Substitutions in a nanobody against a methyltransferase DNA binding domain protein

The target is a methylated-DNA-[protein]-cysteine S-methyltransferase DNA binding domain-containing protein from Planctomycetota.

Target sequence: MASTRAAEVAEVLWELKRAGKVATYTAIARRAGFSAGANGRAMKACLKTIRRDWPHLQWWRAISDDKTVKAGGEQEGHLKEIGIEPSGDPQDGRASLIVEDEAVMNWEAAEETEAAELG

Starting nanobody, numbered sequentially along the chain: QVQLVESGGGLVQPGGSLRLSCAASRSLSSRTITGWYRQAPGKERESVASHDDGDPDYYADSVKGRFTISRDNAKNTVYLQMNSLKPEDTAVYYCTTLDLRGSQASWGQGTQVTVSS

All structures and binding effects described here are computed, and none has been measured.

The first candidate, Y58G/L100Q, removes an aromatic ring from the binder's CDR2 and makes a CDR3 leucine polar. Its parent, the starting design, has no reliably modelled position on the target, so neither old residue has known partners. The prediction suggests poorer binding. The candidate cannot be placed either, and the loss cannot be assigned to one substitution.

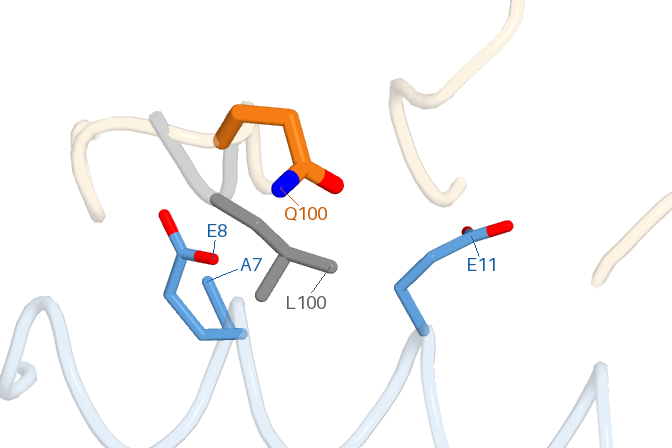
L100Q near target Ala7, Glu8 and Glu11, with the old binder laid onto the new pose, the old side chain gray, the new one orange and target residues blue. These views use one predicted model apiece and draw its polar contacts as dashes; the discussion ignores those that don't recur across predictions.

L98I moves the branch point of a CDR3 side chain whose contacts are undefined. It would seem to leave predicted affinity lower, and Leu98 stays. Since both residues are hydrophobic, shape may matter here.

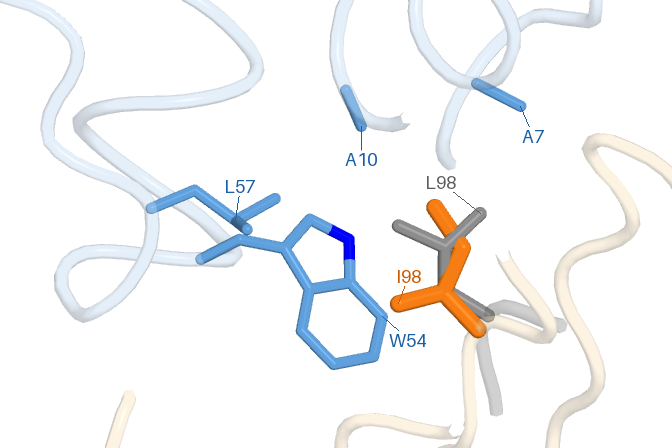
L98I with target Ala7, Ala10, Trp54 and Leu57.

R101S/S103I takes a positive charge from CDR3 and adds a hydrophobic group, again at positions without known partners. This variant is predicted to bind worse. No dependable structure emerges to explain why.

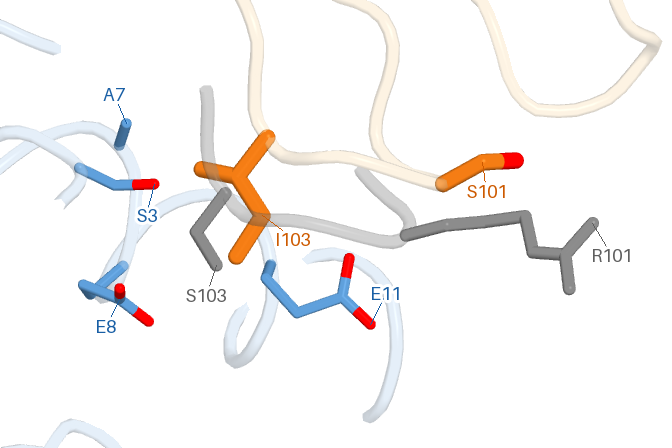
R101S/S103I with target Ser3, Ala7, Glu8 and Glu11.

L98R puts a long, charged side chain in place of the binder's Leu98. The substitution destabilizes the modelled complex. Contacts remain uncertain, but both isoleucine and arginine have now fared worse than leucine.

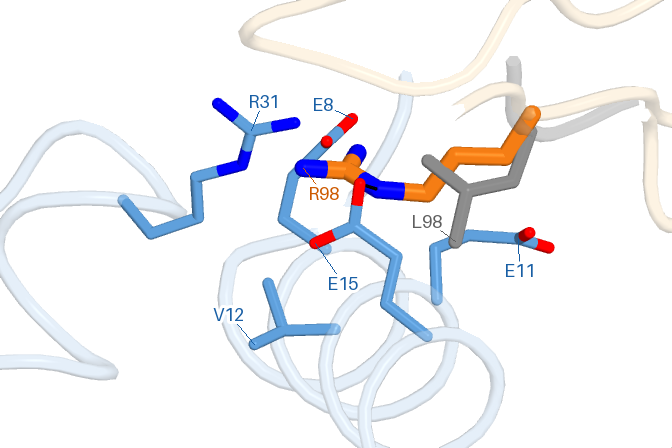
L98R near target Glu8, Glu11, Val12, Glu15 and Arg31, with the old binder laid onto the new pose.

D52L/D55L exchanges two CDR2 aspartates, neither with an assigned partner, for leucines. The calculation suggests essentially unchanged binding. Removing both charges does not settle the binder's position, and the parent is retained.

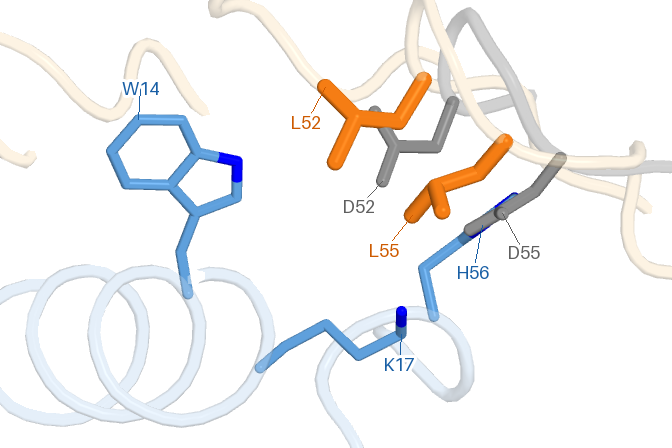
D52L/D55L with target Trp14, Lys17 and His56.

S103G strips the side chain from a CDR3 serine of unknown role. Predicted affinity seems to stay about where it was. The serine may contribute little in this poorly defined complex, and the substitution is not kept.

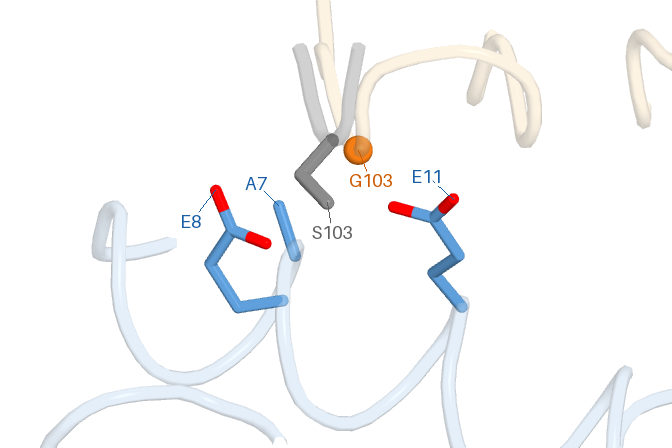
S103G with target Ala7, Glu8 and Glu11.

H51R/L100M lengthens one side chain in CDR2 and another in CDR3, both without established contacts. The variant is expected to bind much as before. Its placement is also unresolved, and the starting design remains the parent.

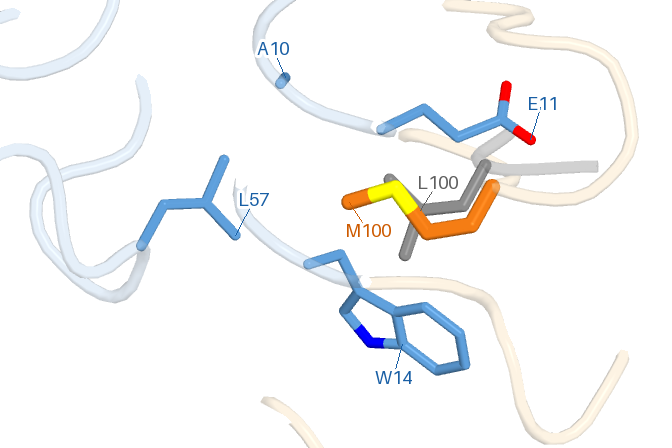
L100M with target Ala10, Glu11, Trp14 and Leu57.

Y58K replaces the CDR2 tyrosine, whose partners are unknown, with lysine. This stabilizes the predicted complex, and the candidate becomes the parent. The binder now takes a definite position, with its Lys58 against Pro55 and His56 in a target loop. The flexible hydrocarbon stem of lysine may fit these rings better than a rigid tyrosine does; no salt bridge is seen for its charge.

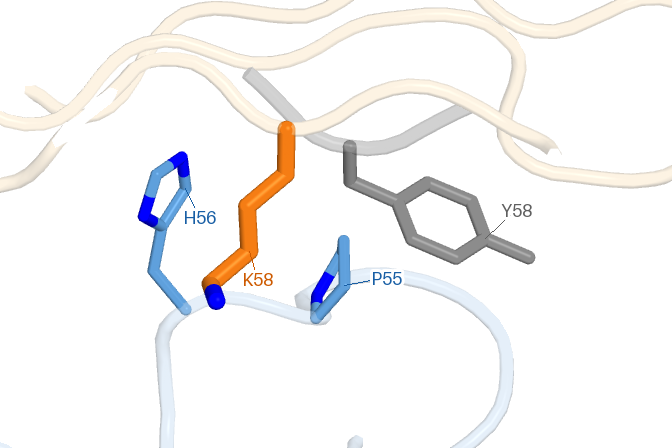
Y58K with target Pro55 and His56.

A105E introduces an acid where the CDR3 alanine rests against target Trp54. Modelling suggests poorer binding. The binder can no longer be placed reliably, perhaps because a larger, charged group is hard to accommodate beside the indole ring.

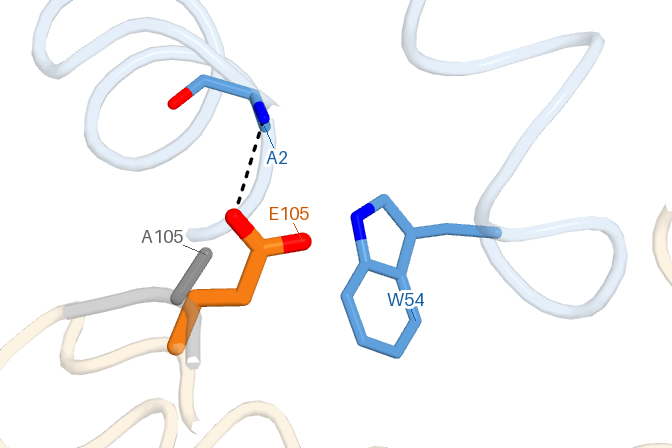
A105E with target Ala2 and Trp54.

D52F alters a CDR2 aspartate that forms a salt bridge with target Lys17 and lies against target His56. It would seem to raise predicted affinity, and it is carried forward. Phe52 gives up the salt bridge, keeps the His56 contact and reaches target Trp14. Packing among aromatic rings is probably worth more here than the ion pair.

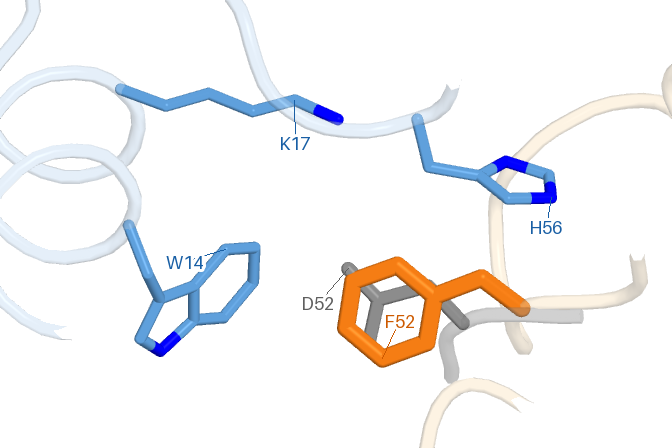
D52F with target Trp14, Lys17 and His56.

S103R replaces a CDR3 serine that touches Glu8 and Glu11 on a target helix and hydrogen bonds to the latter. The variant is predicted to bind better and becomes the parent. Arg103 lies along target Ala7 and Glu8 and hydrogen bonds to the backbone of target Ala32, while binder Leu98 gains contact with Ala7. Greater reach and a positive charge plausibly suit this acidic patch.

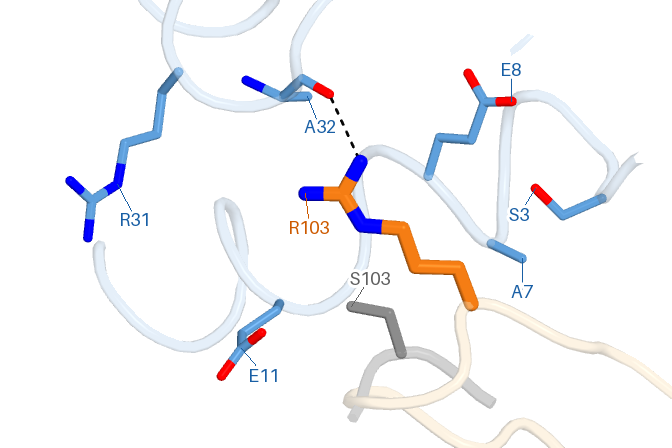
S103R with target Ala7, Glu8, Glu11, Arg31 and Ala32.

L98M/L100K changes two CDR3 leucines. Leu98 contacts target Ala7, Ala10 and Trp54, and Leu100 contacts target Ala10, Glu11 and Trp14. The pair greatly destabilizes the modelled complex, and a defined binding position is lost. Burying lysine on this largely nonpolar surface could be costly, although the methionine may share the blame.

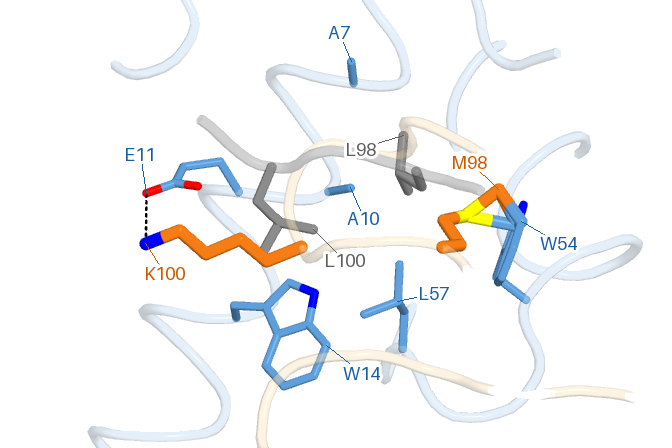
L98M/L100K with target Ala7, Ala10, Glu11, Trp14 and Trp54.

R31D reverses the charge of a CDR1 arginine that pairs with target Glu11. The prediction suggests little change in binding, so the parent stands. Asp31 meets target Trp14, binder Leu100 reaches target Leu57, and binder Arg101 lies against Trp14 but approaches target Arg18. The added packing may roughly offset that repulsion and the lost salt bridge.

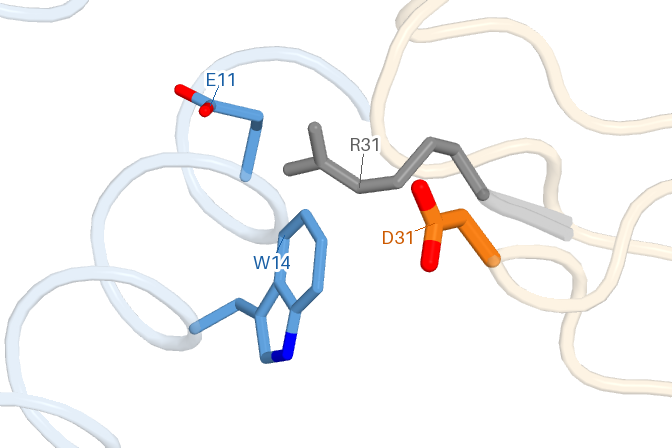
R31D with target Glu11 and Trp14.

R101P puts proline in place of a CDR3 arginine that only grazes target Glu11. Computed affinity comes out lower. Proline makes the same marginal contact, so the contacts do not explain the loss; a restricted loop backbone is one possibility.

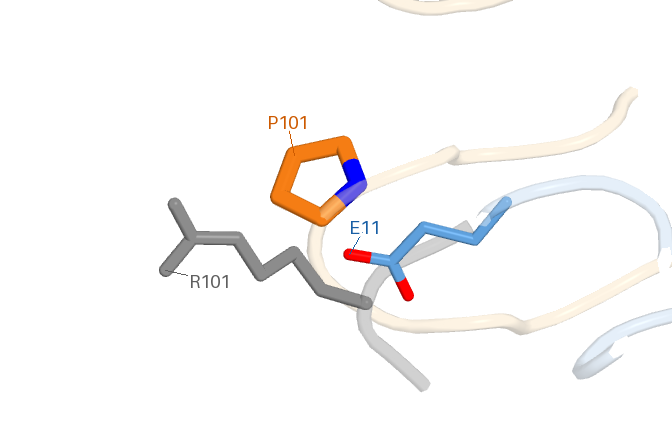
R101P with target Glu11.

I33N substitutes an amide for the CDR1 isoleucine nestled against target Trp54, His56 and Leu57. This variant is predicted to bind far worse. It has no trustworthy placement, and because the two side chains are similar in size, the loss of hydrophobic packing is the likely cause.

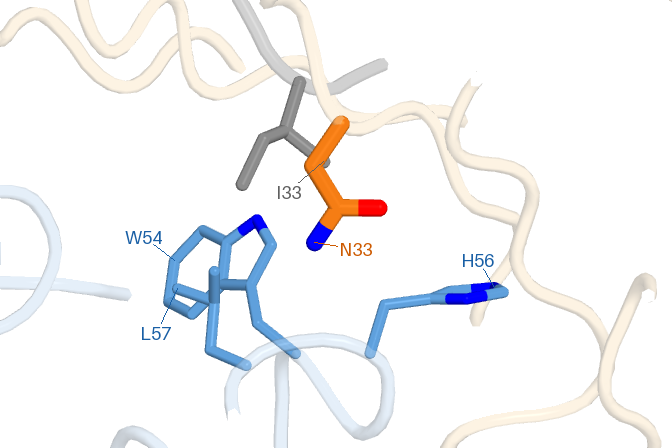
I33N with target Trp54, His56 and Leu57.

D55Y/A105L enlarges two binder residues. Asp55 in CDR2 touches target Trp14 and His56, hydrogen bonds to that histidine and forms a salt bridge with target Lys17, while Ala105 just brushes target Ala7 and Trp54. Together the substitutions strongly destabilize the predicted complex. Tyr55 lies against Trp14 and Lys17 without either polar bond, and Leu105 meets target Met1 and Trp54. Binder Arg45 and Thr96 lose their respective contacts with target Arg52 and Trp54. The missing polar bonds, the added bulk or both could be responsible.

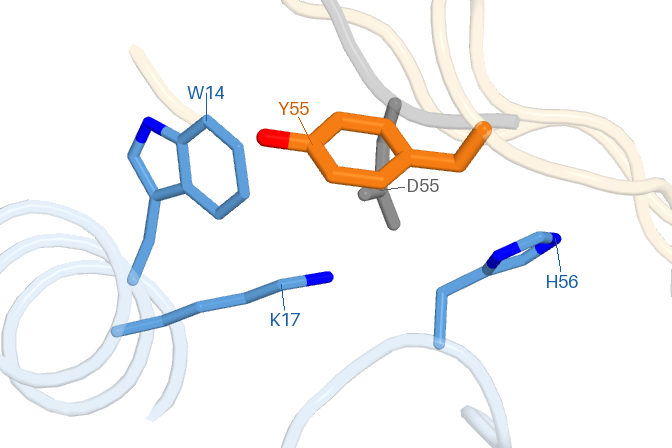
D55Y with target Trp14, Lys17 and His56.

R31D/D55E combines the CDR1 charge reversal with a longer CDR2 acid. In the parent, Arg31 pairs with target Glu11, and Asp55 engages target Trp14, Lys17 and His56. The calculation suggests better binding, and both substitutions are kept. Asp31 now touches Trp14, while Glu55 leaves that ring but preserves the salt bridge to Lys17 and the hydrogen bond to His56. Since R31D alone makes little difference, the gain probably depends on D55E, by itself or in concert with it. The contacts do not readily explain the improvement: binder His51 loses a backbone hydrogen bond to His56, and binder Arg101 and Arg103 come near the like charges of target Arg18 and Arg31.

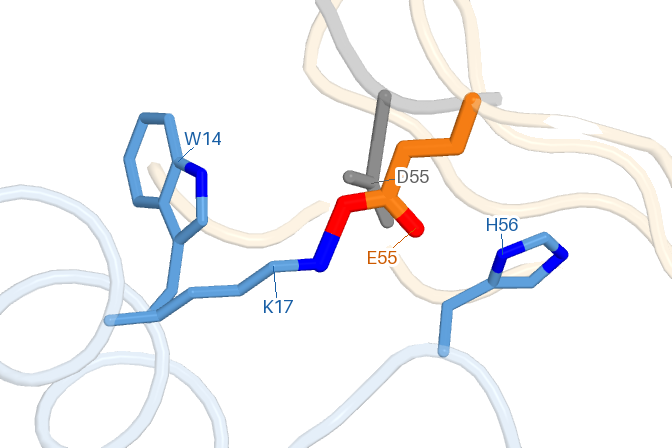
D55E with target Trp14, Lys17 and His56.

A105E is tried in this new parent, where the alanine makes only glancing contact with target Ala7 and Trp54. It would seem to lower predicted affinity, and it is dropped. Glu105 presses against Trp54, but binder Ser50 loses its contact with target Pro55. A larger residue here may disturb how the binder sits on the target loop.

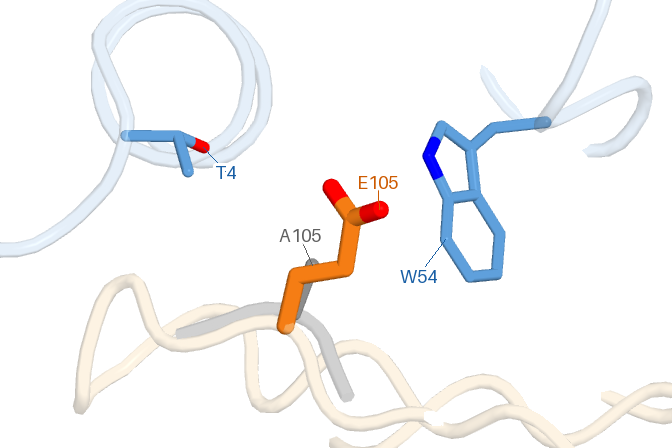
A105E with target Thr4 and Trp54.

The best design is therefore R31D/D52F/D55E/Y58K/S103R. It has a confidently modelled interface and is predicted to bind far better than the starting nanobody.

Final sequence: QVQLVESGGGLVQPGGSLRLSCAASRSLSSDTITGWYRQAPGKERESVASHFDGEPDKYADSVKGRFTISRDNAKNTVYLQMNSLKPEDTAVYYCTTLDLRGRQASWGQGTQVTVSS

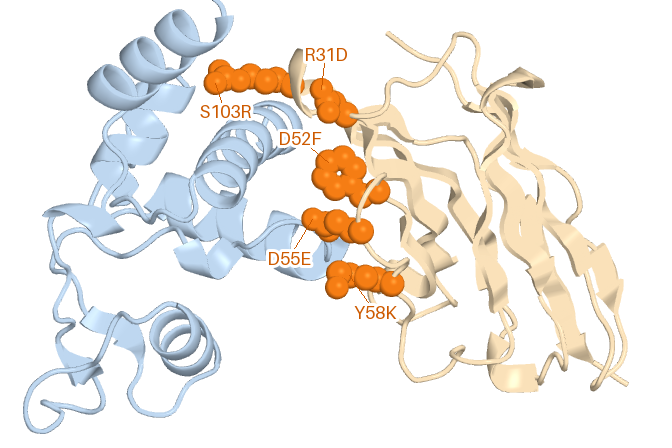
The whole final complex, with the target pale blue, the binder pale orange and side chains that differ from the start shown as orange spheres.

The predictions favor a binder that covers the target loop from Trp54 to Leu57 and the neighboring helix face of Ala7, Ala10 and Trp14 with nonpolar groups. On the binder, this means an aliphatic Ile33, an aromatic Phe52, leucines at 98 and 100, and the long, flexible Lys58. Polar contacts complete the interface. An acid at binder position 55, preferably glutamate alongside Asp31, engages target Lys17 and His56, and arginine at 103 lies against target Glu8 and forms a salt bridge with target Glu11 in the final model. Binder Ser50 hydrogen bonds to His56, and framework Tyr37 and Arg45 hold target Asp53, although no substitution tests these three.

The predictions disfavor a polar asparagine at binder position 33, replacement of Leu98, proline at 101 and glutamate in place of the small Ala105. Polar residues at 100, tyrosine at 55 and leucine at 105 are also suspect, though they appear only in double substitutions. A salt bridge need not be preserved for its own sake, since at position 52 the modelled complex does better with aromatic packing.